# Tuning a nanobody against a DUF4783 domain protein

The target is a DUF4783 domain-containing protein from a Cytophagales bacterium.

Target sequence: MRMIKIIASTFVLLNITFQVLAQEEVLKNIKAGFKSGNATVVSNHLSTRVEFALESDKKLLRKEKAALVLQDFFLVNKPKDFQLLHQGASKEGLKFYIGEYISVSGTHRVLIYLRKSLIEKIDISKE

Starting nanobody, numbered sequentially rather than by an antibody scheme: QVQLQESGGGLVQPGGSLRLSCAASGTIRRSSSRGWYRQAPGKERELVASILGNDTIVLAESVEGRFTISRDNVKNTLYLQMNSLKPEDTAMYYCRDFRGRSWGQGTQVTVSS

The two are predicted to dock like this:
Amino acid sequence: MRMIKIIASTFVLLNITFQVLAQEEVLKNIKAGFKSGNATVVSNHLSTRVEFALESDKKLLRKEKAALVLQDFFLVNKPKDFQLLHQGASKEGLKFYIGEYISVSGTHRVLIYLRKSLIEKIDISKE
Amino acid sequence: QVQLQESGGGLVQPGGSLRLSCAASGTIRRSSSRGWYRQAPGKERELVASILGNDTIVLAESVEGRFTISRDNVKNTLYLQMNSLKPEDTAMYYCRDFRGRSWGQGTQVTVSS
């Protein structure tokens, strides 16, 4: 009885720790992918369906199509830098992240919503 | 560059409403992202509500369903409509362009019986 409770409590703490570390790794990869223009690195973290808005043209895309749109965006707008400016909790377990993407074609505002480590929404617009 | 001036704060009872205004002097780019921030005593300043250059709205969970952000590009004014106010909303409120470098003096909101 006592050993089962200790093992169960340790297992819960380890799972919470792994979830936090997994989210930090996803965010690190998203930042690196935007900084380097690597659509594959970002796209590994896309949900099966992603709400993708580019210049206010919002579409619900399958992961594979969203990856191609992102790849084309990086080819046209080669990155110089990417920095996260704001983050916070949103409804229904989402977290929002607002970043600044600096490229050869100017600055874009990037809004990303994550649920559990997967990107559910991306919104990219020129500023 | 652009100066932003907050107004509309005050003392209100729980459940009450206030409308904050953020007037801009000078030219603001239409595509600028702007937001409302708040800072309670002893706490870090936090983004409460923002409207991005493409009119996408981002709200913090704590104010969703109660606060509405909007802008009037003719008047160069950003608004925050605050409804169903709670004591936890007591803070100094600031507006700022995301690219802004300095903070204004803010407008105090106090929710108390």

All structures and binding changes here are computed predictions, not laboratory measurements.

## 1. F98V+R99Y

Both substitutions fall in the binder's CDR3. Phe98 rests against the target's His86, Ile98 and Arg109. Arg99 forms a salt bridge with target Glu100 and touches Thr107, though it lies near the like-charged Arg109.

This candidate is predicted to bind far less well than the starting design, which remains the running best. No reliable complex emerges. An aromatic ring and a charge are lost together, so neither can be blamed yet.

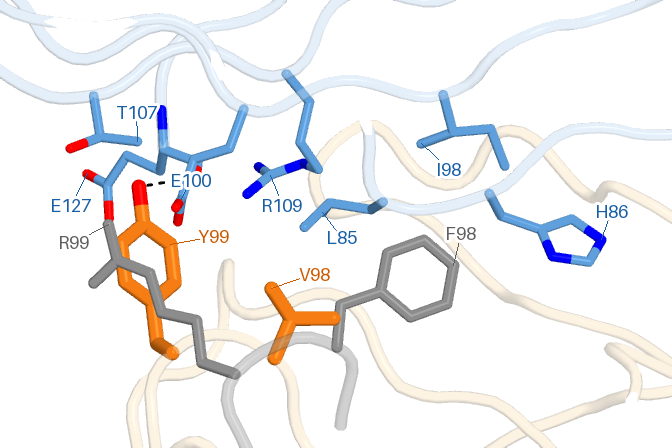
F98V+R99Y near target His86, Ile98, Glu100 and Arg109, with old side chains gray, new ones orange and target residues blue. Only one of the repeated predictions is pictured each time, with dashes for its possible hydrogen bonds; the text follows the consensus of the predictions, so the two can differ.

## 2. S32G+G53V

Binder Ser32 in CDR1 and Gly53 in CDR2 each graze Glu127, the last residue of the target chain.

With these substitutions, predicted binding appears diminished. Gly32 makes no lasting contact, while Val53 leans against Glu127. A hydrophobic group may suit that acidic residue poorly, or glycine may loosen CDR1.

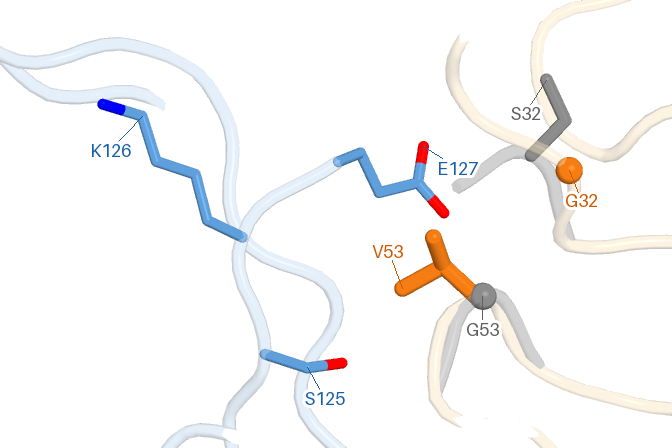
S32G+G53V beside target Ser125, Lys126 and Glu127.

## 3. F98V

Here the only change is to binder Phe98, whose ring meets target His86, Ile98 and Arg109.

The candidate is a much weaker predicted hit than the running best, with no dependable placement on the target. This substitution is therefore damaging by itself. Valine is probably too short to span the strand surface that the ring covers.

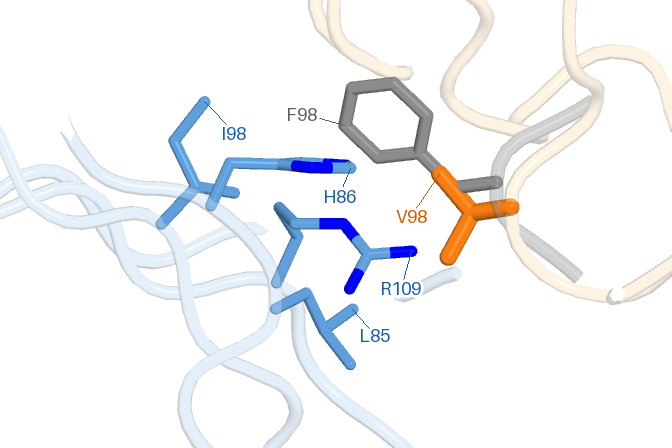
F98V facing target Leu85, His86, Ile98 and Arg109.

## 4. S33T+V58I

Binder Ser33 in CDR1 hydrogen-bonds to target Glu127. Val58 in CDR2 sits on a hydrophobic patch formed by target Phe96, Ile98 and Leu111.

Incorporating the pair is expected to reduce affinity sharply, and the complex becomes uncertain. Each substitution adds just one carbon, which suggests that at least one site has little spare room.

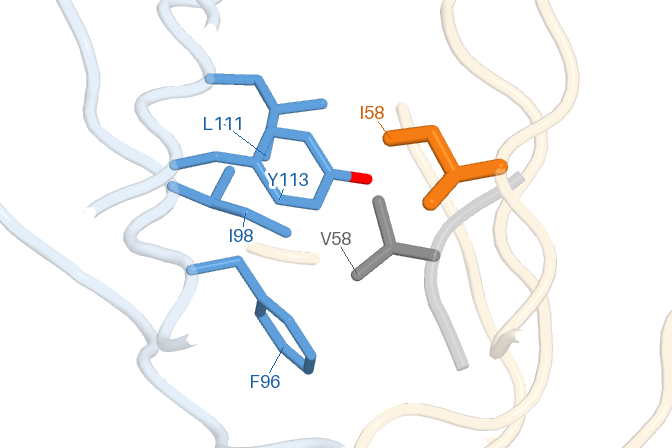
V58I near target Phe96, Ile98, Leu111 and Tyr113.

## 5. S31N+F98Y

In the binder's CDR1, Ser31 lies against target Glu127. Binder Phe98 covers target His86, Ile98 and Arg109.

If both substitutions are introduced, predicted binding weakens greatly. No trustworthy binding position is found. Tyrosine's hydroxyl may be hard to accommodate where the ring sits, but Asn31 could also be responsible.

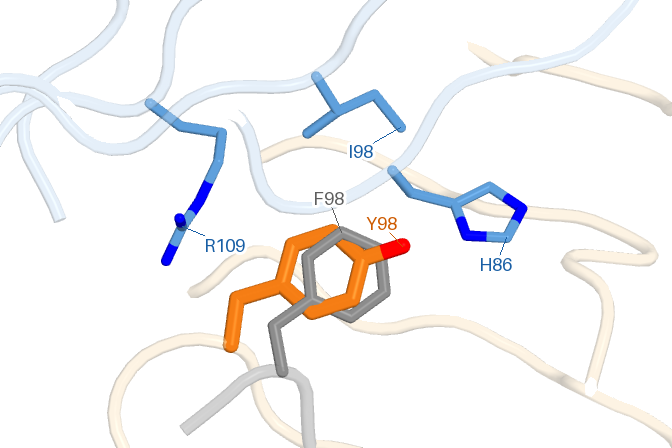
F98Y beside target His86, Ile98 and Arg109.

## 6. N54R

Binder Asn54 in CDR2 hydrogen-bonds to target Asp123 and touches Ser125.

The computed verdict on N54R is detrimental. Although arginine could in principle pair with Asp123, it finds no steady partner. Binder Asp55 gains a hydrogen bond to target Ser56, but CDR3 loses its contact with target Ile98 and its salt bridge to Glu100. The site seems to need asparagine's particular reach and geometry.

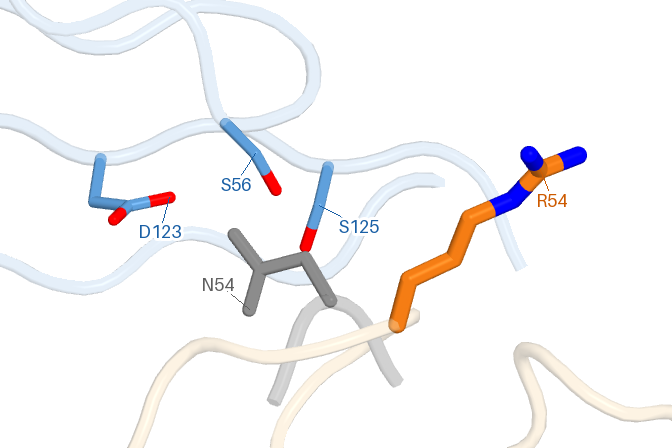
N54R near target Ser56, Asp123 and Ser125.

## 7. S33P+L52M

Binder Ser33 supplies a hydrogen bond to target Glu127, and Leu52 in CDR2 nestles against target Arg109 and Leu111.

This candidate falls far below the running best in predicted binding. Met52 keeps leucine's partners, but Pro33 makes no stable contact. The binder shifts, pulling its Leu47 and Phe98 off target His86 and bringing its Arg34 near the like-charged target Arg109. Losing serine's hydroxyl is a plausible cause, though methionine may contribute.

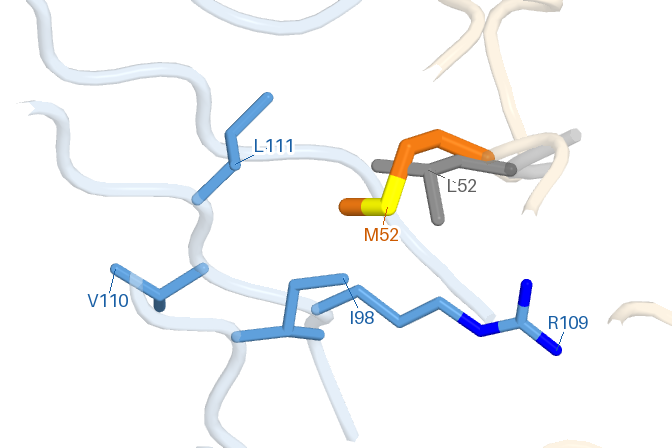
L52M near target Ile98, Arg109, Val110 and Leu111.

## 8. S32T+S33D

Of these neighboring binder serines, Ser32 only brushes target Glu127, while Ser33 hydrogen-bonds to it.

In their place, threonine and aspartate appear to diminish predicted binding severely. The complex is too uncertain to read contacts from. Asp33 would set a negative charge beside a glutamate, a likely penalty, although Thr32 is not tested separately.

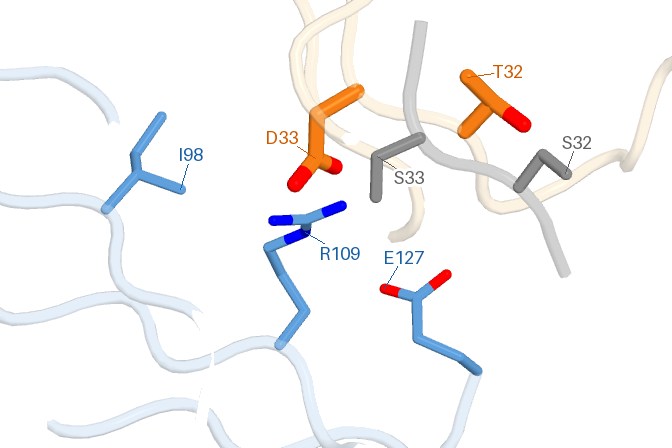
S32T+S33D near target Ile98, Arg109 and Glu127.

## 9. S33Y

This substitution changes only binder Ser33, the hydrogen-bond partner of target Glu127.

The result is a far weaker predicted hit, without a credible docked structure. Tyrosine retains a hydroxyl but carries it on a long, bulky ring. Together with the other candidates altered here, this suggests that small size matters.

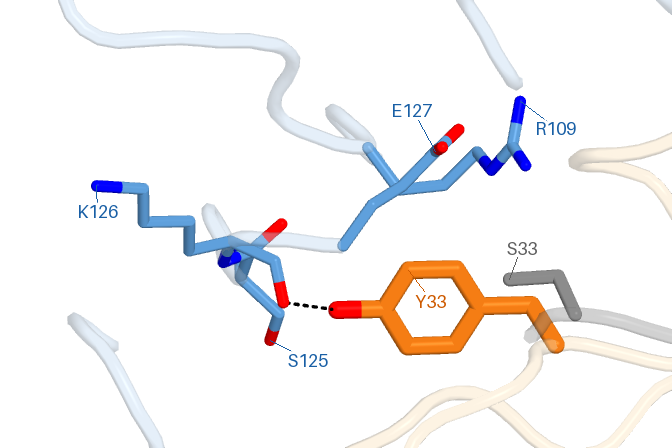
S33Y beside target Arg109, Ser125, Lys126 and Glu127.

## 10. N54T

The amide of binder Asn54 hydrogen-bonds to target Asp123, with Ser125 alongside.

Incorporating N54T is predicted to lower affinity greatly. Like arginine before it, threonine holds no lasting contact. Being polar seems insufficient, and this shorter, branched side chain probably cannot reach as the amide does.

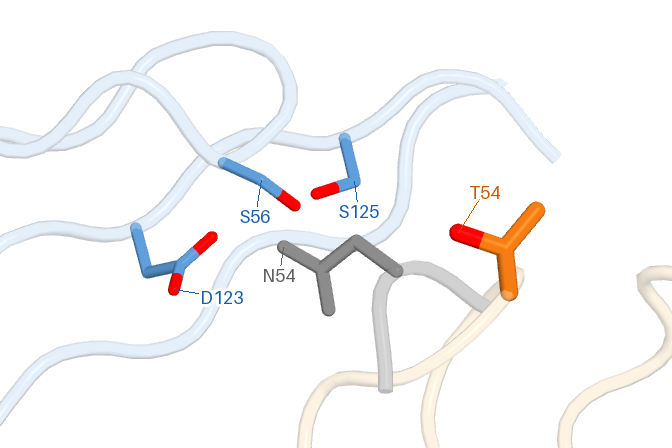
N54T near target Ser56, Asp123 and Ser125.

## 11. L59N

Binder Leu59 in CDR2 only skims target Ala89, Ser90 and Phe96.

If asparagine is introduced, predicted binding improves, and this candidate becomes the running best. Asn59 skims the same residues, while binder Phe98 gains contact with target Leu85. A polar group may suit this peripheral position, but the contacts do not clearly explain the gain.

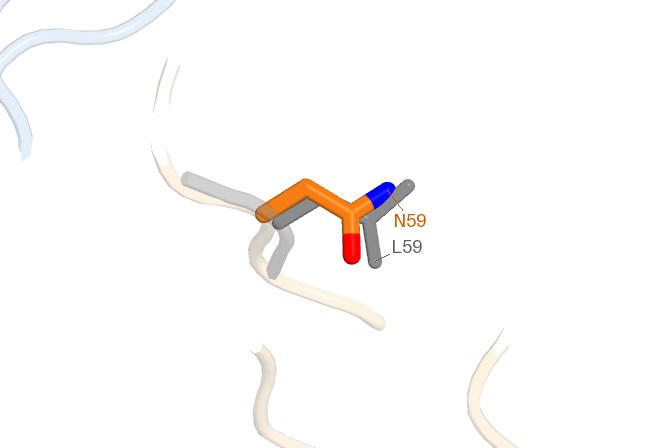
L59N, with no target residue close enough to be drawn.

## 12. F98L+R99Y

With Asn59 carried forward, binder Phe98 touches target Leu85, His86, Ile98 and Arg109. Binder Arg99 forms salt bridges with target Glu100 and Glu127.

The pair is computed to be detrimental. Leu98 keeps His86 and Ile98, adding a backbone hydrogen bond to the former, but loses Leu85 and Arg109. Tyr99 touches Leu85 and both glutamates and hydrogen-bonds to Glu127. These contacts apparently fail to repay the lost charge pairing and Phe98's broader coverage.

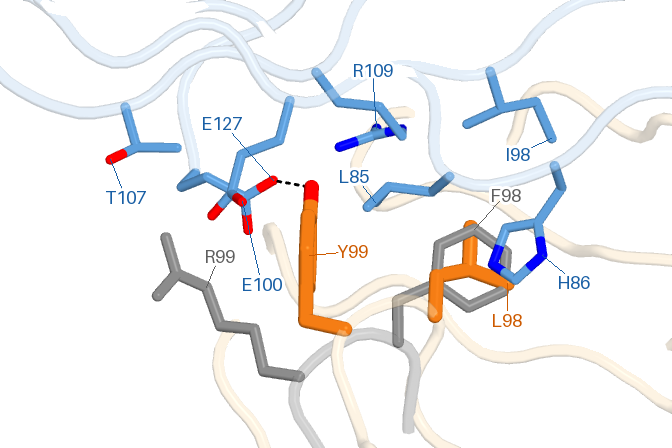
F98L+R99Y near target Leu85, His86, Ile98, Glu100 and Glu127.

## 13. R99Y

Now binder Arg99, which bridges target Glu100 and Glu127, is replaced alone.

This candidate underperforms the running best by a wide margin in predicted binding. Tyr99 merely grazes Glu127, and binder Leu47 leaves target His86. The lost salt bridges are a likely cause. Tyrosine costs less alongside Leu98, perhaps because the smaller neighbor lets it settle against the target.

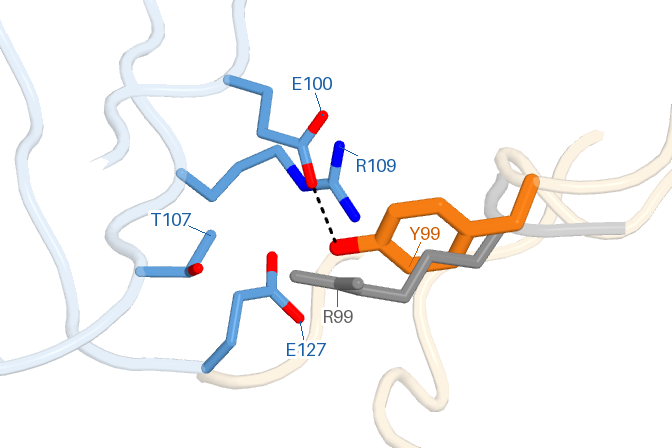
R99Y beside target Glu100, Thr107, Arg109 and Glu127.

## 14. S31R+I57L

Binder Ser31 rests against target Glu127, and Ile57 in CDR2 has only glancing contact with target Tyr113.

With both substitutions, predicted binding appears enhanced, giving a new running best. Arg31 stays against Glu127 and hydrogen-bonds to the backbone of target Lys126, while Leu57 remains marginal. Binder Gly53 gains a backbone hydrogen bond to Glu127, although Arg99 loses its salt bridge there. A firmer hold on the target's acidic end may explain the gain, but neither substitution is isolated.

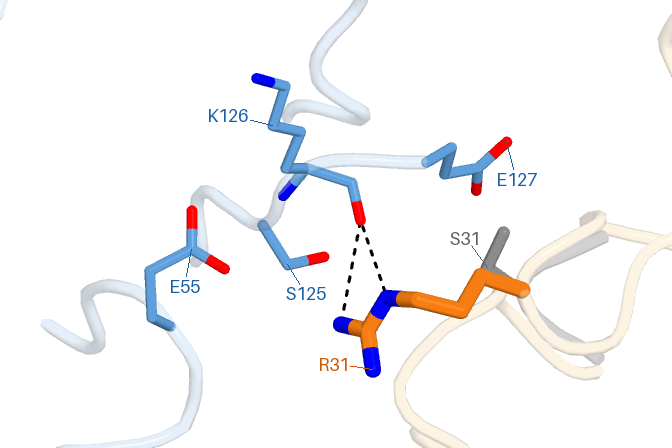
S31R near target Glu55, Ser125, Lys126 and Glu127.

## 15. R99G

In the running best, now carrying Arg31, Leu57 and Asn59, Arg99 pairs with target Glu100 and hydrogen-bonds to Thr107.

The glycine candidate is a weaker predicted hit. Gly99 has no steady contact, and the binder's framework slips from some contacts with target His86, Ala89 and Lys91. Arginine's interactions seem to outweigh any repulsion from target Arg109.

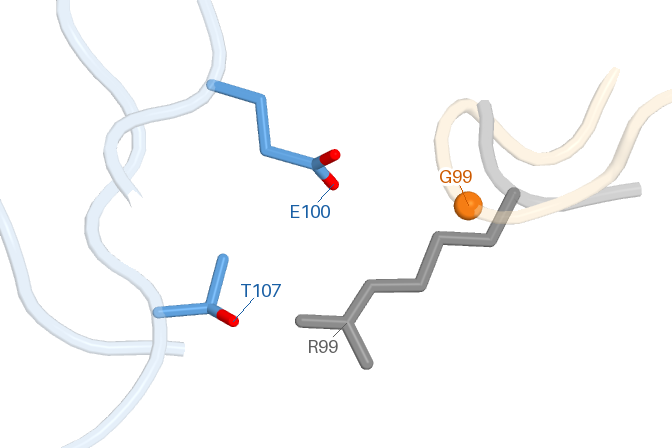
R99G beside target Glu100 and Thr107.

## 16. G53E

Binder Gly53 hydrogen-bonds through its backbone to target Glu127.

Incorporating G53E is expected to cut affinity steeply, and no convincing complex forms. Glutamate probably brings both crowding and charge repulsion. The earlier candidate containing Val53 also fits a preference for no side chain here.

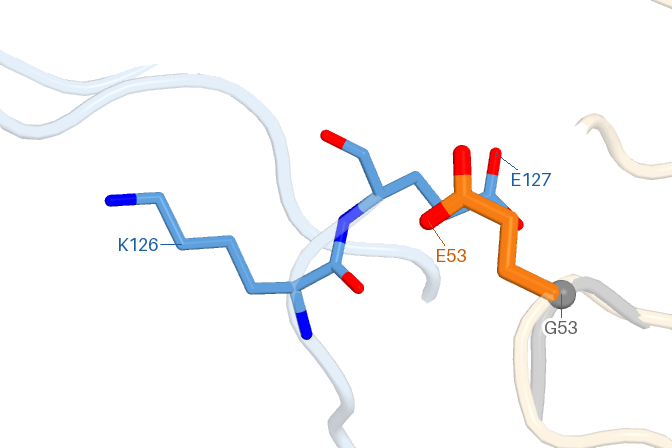
G53E near target Lys126 and Glu127, with the variant laid onto the earlier design's pose.

## 17. V58P

Binder Val58 covers the target's hydrophobic Phe96, Ile98 and Leu111.

If proline is introduced, predicted binding weakens drastically. The binder moves, placing Pro58 against target Leu94 and Tyr113 while its Leu57 takes over Phe96 and Ile98. Binder Arg31 and Ser33 lose their contacts with target Glu127. Proline's constrained backbone may distort CDR2 and put the interface out of register.

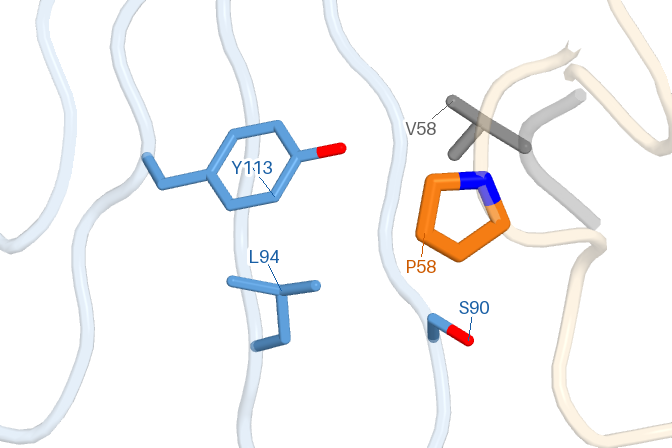
V58P near target Ser90, Leu94 and Tyr113, with the old binder laid onto the new pose.

## What this target wants from a binder

The best design overall is candidate 14, carrying S31R+I57L+L59N. It is predicted to bind better than the start, with a confidently modelled interface.

Final sequence: QVQLQESGGGLVQPGGSLRLSCAASGTIRRRSSRGWYRQAPGKERELVASILGNDTLVNAESVEGRFTISRDNVKNTLYLQMNSLKPEDTAMYYCRDFRGRSWGQGTQVTVSS

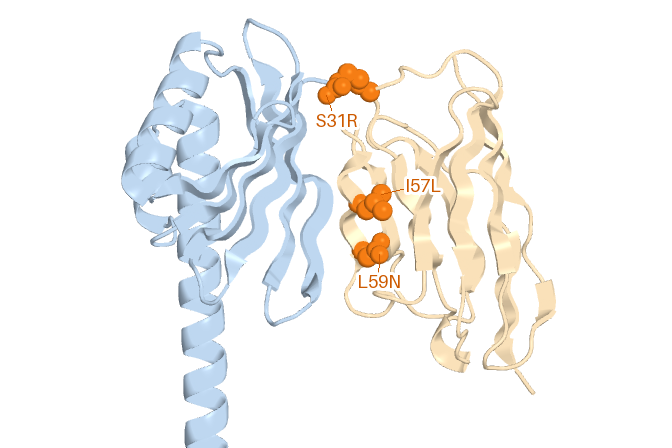
The final complex, with the target pale blue, the binder pale orange and side chains that differ from the start as orange spheres.

The predictions favor closely fitted hydrophobic side chains over the target's strands. Binder Leu52 and Val58 cover the patch around target Phe96, Ile98 and Leu111, while binder Phe98 spans target Leu85, His86 and Ile98. Framework residues, never varied here, extend the interface: binder Tyr37 and Leu47 meet target His86, and binder Glu61 and Glu64 meet target Ala89 to Lys91.

Around this core, they favor precisely sized polar groups. Binder Asn54 and Thr56 hydrogen-bond to target Asp123, and binder Arg99 pairs with target Glu100. Target Glu127 appears best served by a small Ser33, a bare Gly53 and possibly a long, basic Arg31 on the binder.

They disfavor bulk or negative charge near target Glu127, valine at binder position 98, proline at 58, and the replacements tried for Asn54 and Arg99. The predicted gains come from the rim of the interface, with these central residues left intact.